# Side-chain changes in a nanobody designed against a mycobacterial DUF3060 protein

Target, a DUF3060 domain-containing protein from Mycobacterium: MHWRAVAGSLATCVIAIAATPAAPAHAKNGDTHVIGQNTTQVVDCNDATLIVNGTGNYINALGNCWAVTVMGSGNTIIADSVTHDITVYGYDQTVFFHNGAPILWDRGRELGMVNRLQQVPA

Starting nanobody (VHH): QVQLQESGGGSVQAGGSLRLSCVASGSVSRINIMDWYRQAPGKQRELVAGILRSGIKVYGDFVKGRFTISRDNAKNTVYLQMDSLKPEDTAVYYCAAALLDSLGRLVSYWGHGTQVTVSS

The site comprises target strands bearing Ile51, Met71, Thr87, Tyr89 and Trp105, and a helical segment bearing Arg107, Glu110 and Leu111. Numbering is sequential along each chain, and residues belong to the nanobody unless assigned to the target. All structures and effects on binding come from computation rather than experiment.

## The CDRs across the target strands

Design 1 has glutamine in place of Asp35, tyrosine in place of Ile56, methionine in place of Leu100 and tyrosine in place of Ser108. It ranks far lower than the starting nanobody. No reliable complex emerges. Asp35 and Ser108 originally make polar bonds to target Arg107, whose loss may matter, but no single change can be blamed.

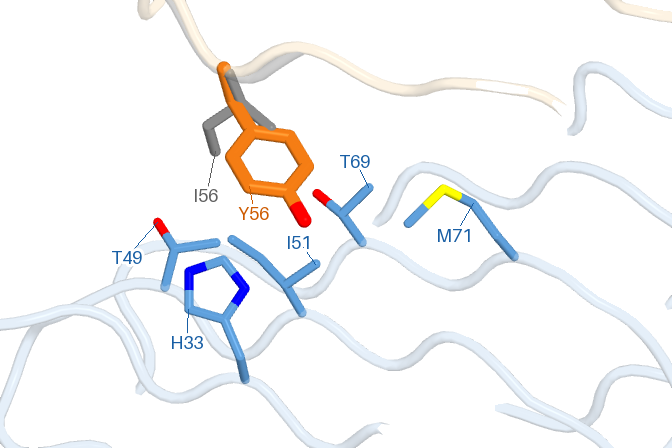
Tyrosine in place of Ile56, overlaid on the earlier pose near target Thr49 and Ile51, with the old side chain gray, the new one orange and target residues blue. Each close-up shows one of several predicted models, with close polar atoms joined by dashes; the discussion ignores those that don't recur across predictions.

Design 2 combines phenylalanine in place of Asp35, valine in place of Leu52, glutamate in place of Ala98 and lysine in place of Ser108, and is predicted to be strongly deleterious. The original residues touch target Thr87, Tyr89, Trp105, Arg107 and Glu110. The variant cannot be placed with confidence, leaving the cause unresolved.

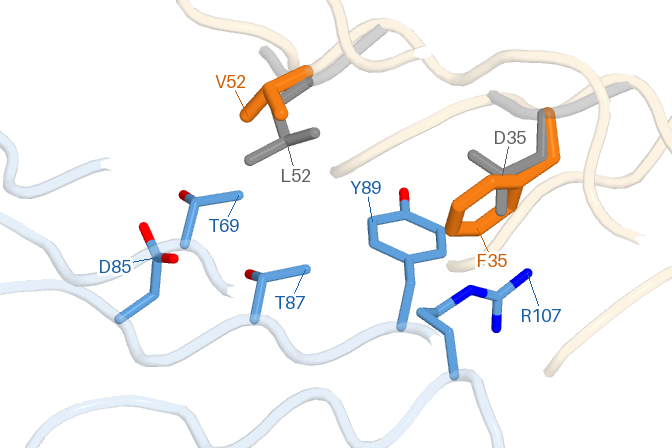
Valine in place of Leu52 and phenylalanine in place of Asp35, overlaid on the earlier pose near target Thr87, Tyr89 and Arg107.

## Around target Trp105

With proline in place of Leu106 in CDR3, design 3 ranks far higher and becomes the running best. Both side chains rest against target Trp105, while Ile33 gains contact with target Arg107. Proline may restrain the loop favorably, or leucine may simply fit poorly here.

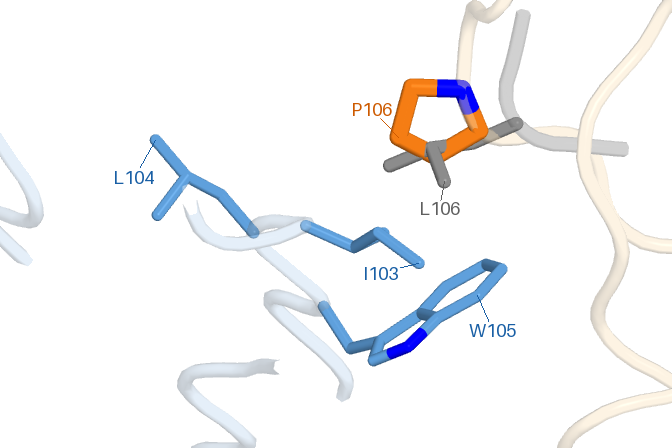
Proline in place of Leu106, beside target Ile103, Leu104 and Trp105.

Design 4 puts isoleucine in place of both Ala98 and Leu99, phenylalanine in place of Leu100 and tyrosine in place of Ser108. It ranks far lower than the running best. Ala98 and Leu100 previously lie against target Trp105, so added bulk could crowd CDR3, although no dependable pose shows this.

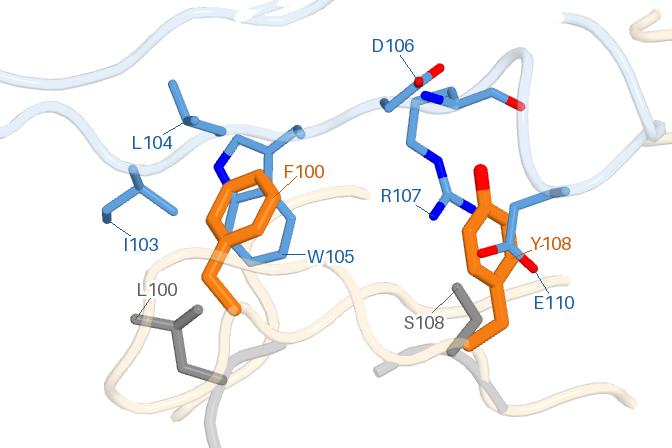
Tyrosine in place of Ser108 and phenylalanine in place of Leu100, overlaid on the earlier pose near target Ile103, Trp105, Arg107 and Glu110.

Design 5 carries proline in place of Asn32, isoleucine in place of Leu52, aspartate in place of Ile56 and leucine in place of Pro106. The predicted effect is strongly deleterious. The replaced residues meet target Trp105, Thr87 and Ile51, and the new contacts are uncertain. Undoing the proline at 106 probably contributes.

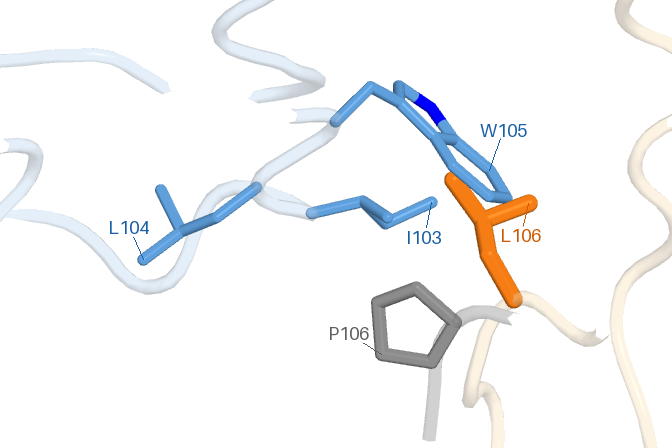
Leucine in place of Pro106, overlaid on the earlier pose near target Ile103, Leu104 and Trp105.

## Target Thr87 and Tyr89

Phenylalanine in place of Leu52 in CDR2, design 6, is predicted to be roughly neutral and is not kept. The ring contacts target Thr87 as leucine does, suggesting that either hydrophobic shape fits. Gains and losses elsewhere may cancel: Tyr37, for example, reaches target Tyr89 as Val58 leaves it.

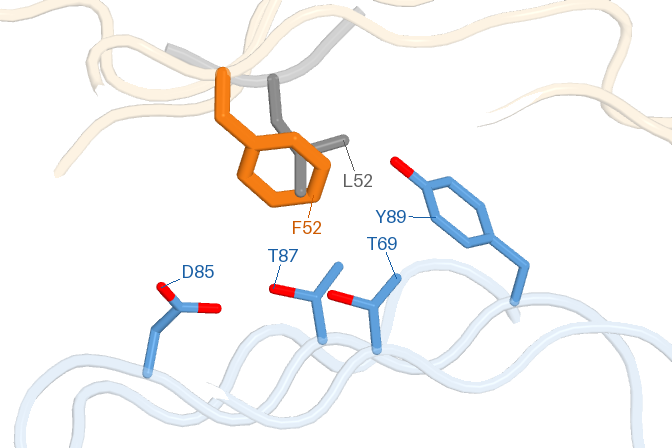
Phenylalanine in place of Leu52, near target Thr69, Thr87 and Tyr89.

Design 7, with alanine in place of Gly50 in CDR2, ranks lower. Glycine only grazes target Tyr89, whereas alanine sits against it. The added contact does not explain the decline; the methyl group may be too tight a fit.

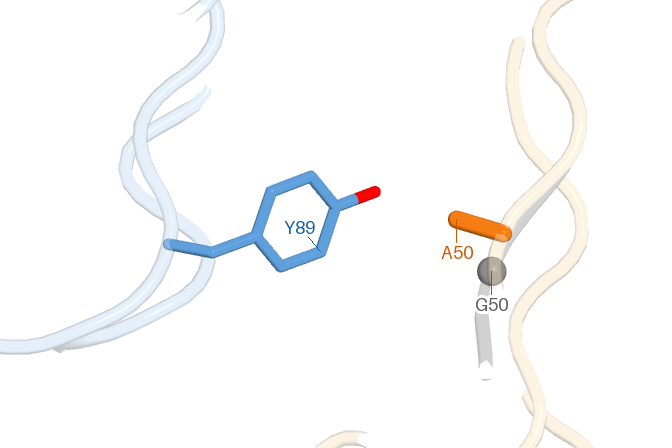
Alanine in place of Gly50, beside target Tyr89.

## Target Arg107 and its neighbors

In design 8, serine in place of Asp35 in CDR1 is predicted to be strongly deleterious. Aspartate lies against target Tyr89, hydrogen-bonds to it and forms a salt bridge with target Arg107. The shorter, uncharged serine yields no convincing complex, suggesting that the carboxylate anchors the interface.

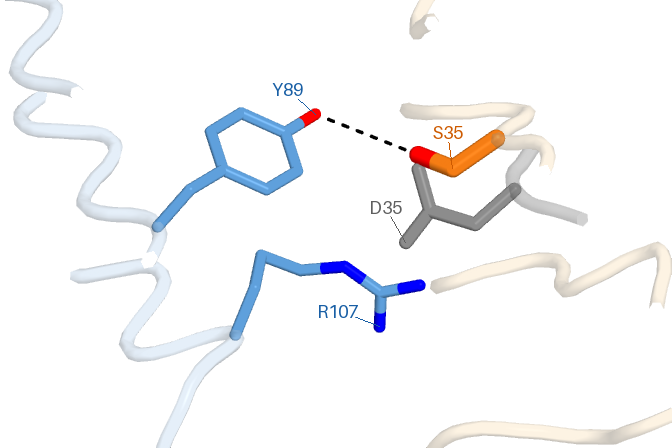
Serine in place of Asp35, with target Tyr89 and Arg107.

Design 9 has glycine in place of Ser108 in CDR3 and ranks lower. Serine hydrogen-bonds to target Arg107 and Glu110, while glycine bonds only to the latter, through its backbone. New contacts, including a hydrogen bond from nanobody Trp110 to target Glu110, apparently fail to make up for the missing hydroxyl.

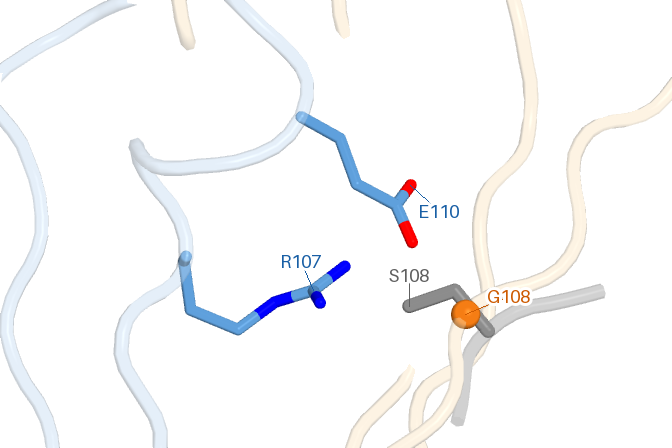
Glycine in place of Ser108, with target Arg107 and Glu110.

## CDR1 against target Trp105

Design 10 pairs aspartate in place of Asn32 in CDR1 with valine in place of Ala96 in CDR3. The pair is predicted to be beneficial and joins Pro106 in the running best. Residue 32 still contacts target Trp105, and residue 96 still only brushes target Arg107. Framework Trp110 gains a hydrogen bond to target Glu110, which may help, but neither change can be credited separately.

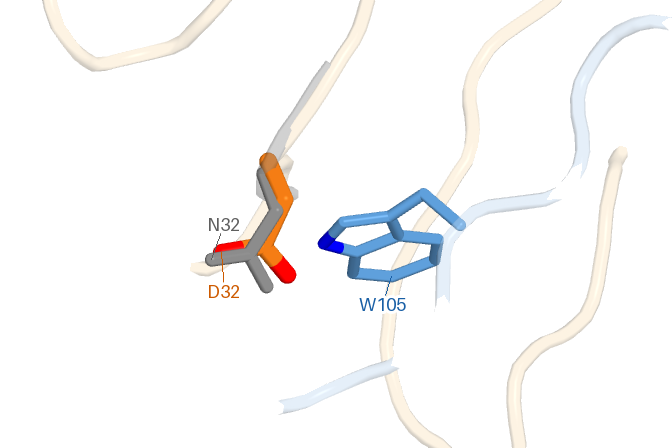
Aspartate in place of Asn32, beside target Trp105.

With tryptophan in place of Ile33, design 11 ranks far lower. Isoleucine lies against target Trp105 and Arg107; the indole keeps the former, reaches target Thr69 and hydrogen-bonds to target Thr87. Its bulk seems to displace the nanobody, however: Leu52 leaves target Thr87, Ala98 leaves target Trp105, and Ser108 loses its bond to target Arg107.

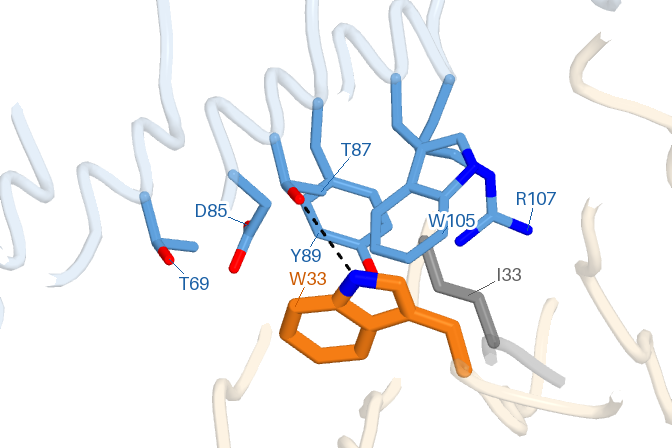
Tryptophan in place of Ile33, among target Thr69, Thr87, Trp105 and Arg107.

Aspartate in place of Ile33, design 12, is also predicted to be strongly deleterious. It forms a salt bridge with target Arg107 but gives up target Trp105. The nanobody moves, and Asp35 loses its packing against target Tyr89. Nonpolar contact of moderate size appears more valuable here than another charge pair.

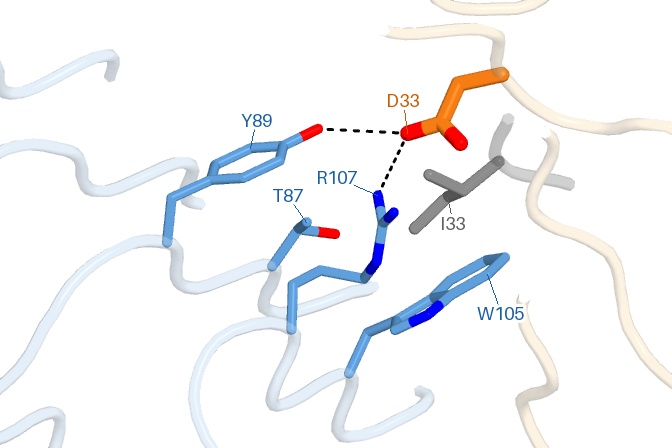
Aspartate in place of Ile33, near target Tyr89, Trp105 and Arg107.

## The edges and center of the strand surface

Design 13 introduces tyrosine in place of Arg53, threonine in place of Ile56 and alanine in place of Lys57 in CDR2, plus glutamine in place of Pro106. It ranks higher, and all four changes enter the running best. Thr56 keeps target Ile51 and adds target Thr69. Gln106 stays against target Trp105 and hydrogen-bonds to the backbone of target Leu104, which proline's side chain cannot do. Ser54 gains target Trp66, Leu100 loses target Ile103, and neither Tyr53 nor Ala57 makes lasting contact. The new contacts plausibly help, but individual contributions are unknown.

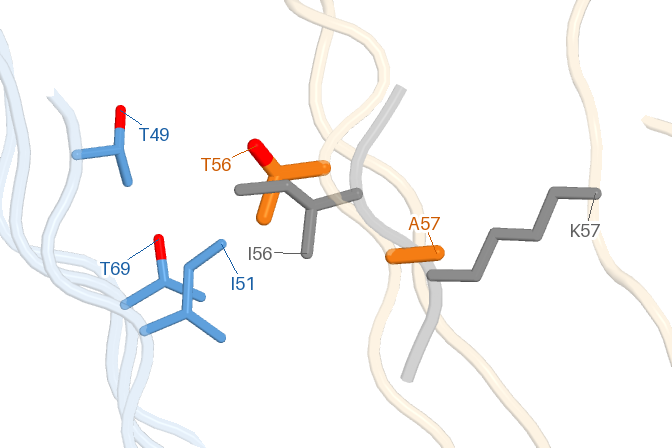
Threonine in place of Ile56 and alanine in place of Lys57, near target Thr49, Ile51 and Thr69.

Design 14 has glycine in place of Ile33, valine in place of Leu99, phenylalanine in place of Leu100 and asparagine in place of Ser108. It ranks far lower. Although Phe100 reaches target Ile103, Gly33 loses isoleucine's packing, Val99 has no consistent contact, and Asn108 touches target Glu110 without serine's hydrogen bonds. Thr56's packing and Gln106's hydrogen bond also disappear, so the cost is probably spread out.

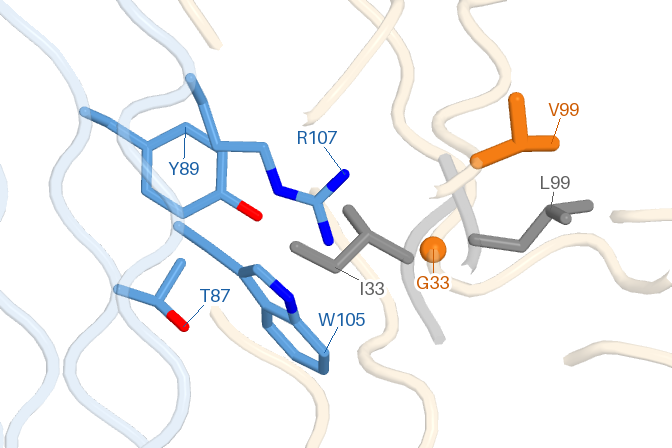
Glycine in place of Ile33 and valine in place of Leu99, near target Trp105 and Arg107.

For design 15, arginine in place of Leu52, the prediction is strongly deleterious. Leucine rests on target Thr87, whereas arginine merely skims it and target Thr69. Ile33, Arg45 and Ser54 also lose contacts. Given that phenylalanine is tolerated, this surface seems to prefer a hydrophobic group to a long, charged one.

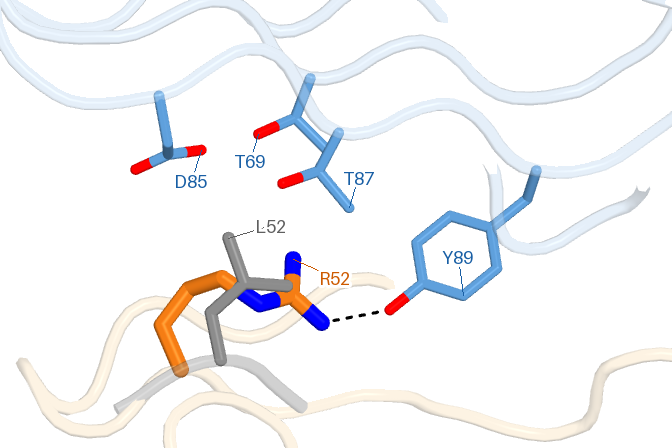
Arginine in place of Leu52, near target Thr69, Asp85 and Thr87.

Design 16, with proline in place of Asp35, ranks far lower. Proline scarcely reaches target Tyr89 and supplies neither the hydrogen bond to it nor the salt bridge to target Arg107. New contacts from Ile33, Tyr37 and Tyr59 do not compensate. As with serine, losing the carboxylate is the likely cause.

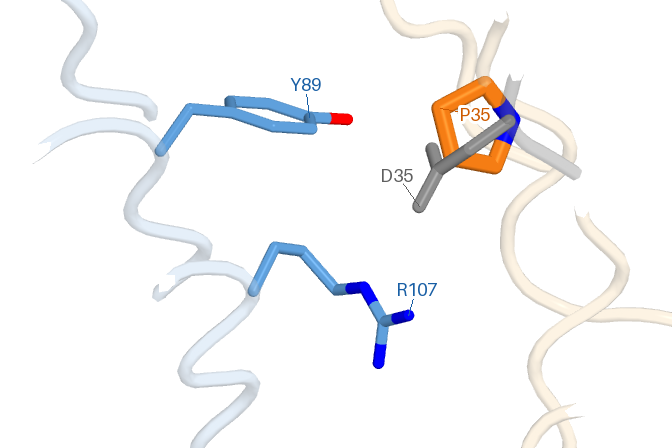
Proline in place of Asp35, with target Tyr89 and Arg107.

## The whole interface

Design 13 is the overall best, ranking far higher than the start, with a confidently predicted interface. It carries Asp32, Tyr53, Thr56, Ala57, Val96 and Gln106.

Its sequence is: QVQLQESGGGSVQAGGSLRLSCVASGSVSRIDIMDWYRQAPGKQRELVAGILYSGTAVYGDFVKGRFTISRDNAKNTVYLQMDSLKPEDTAVYYCVAALLDSLGRQVSYWGHGTQVTVSS

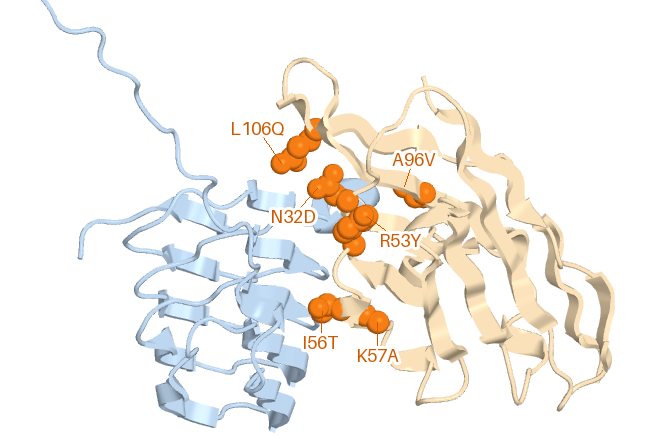
The final complex, with the target pale blue, the nanobody pale orange and side chains that differ from the start as orange spheres.

The predictions favor polar anchors surrounded by closely fitted packing. Aspartate at 35 engages target Tyr89 and Arg107, and serine at 108 bonds to target Arg107 and Glu110. Isoleucine suits position 33, covering target Trp105 together with Asp32, Ala98 and Leu100. Position 52 accepts leucine or phenylalanine over target Thr87, and glycine is preferred to alanine at 50. At 106, proline outranks leucine, while glutamine is supported only in combination, as is threonine at 56. Framework Tyr37, Arg45, Leu47 and Trp110 also meet the target but remain untested.

The predictions disfavor removing either polar anchor, placing tryptophan or aspartate at 33, and placing arginine at 52. A new local contact appears to be a poor trade when it disturbs the fit around target Tyr89, Trp105 and Arg107.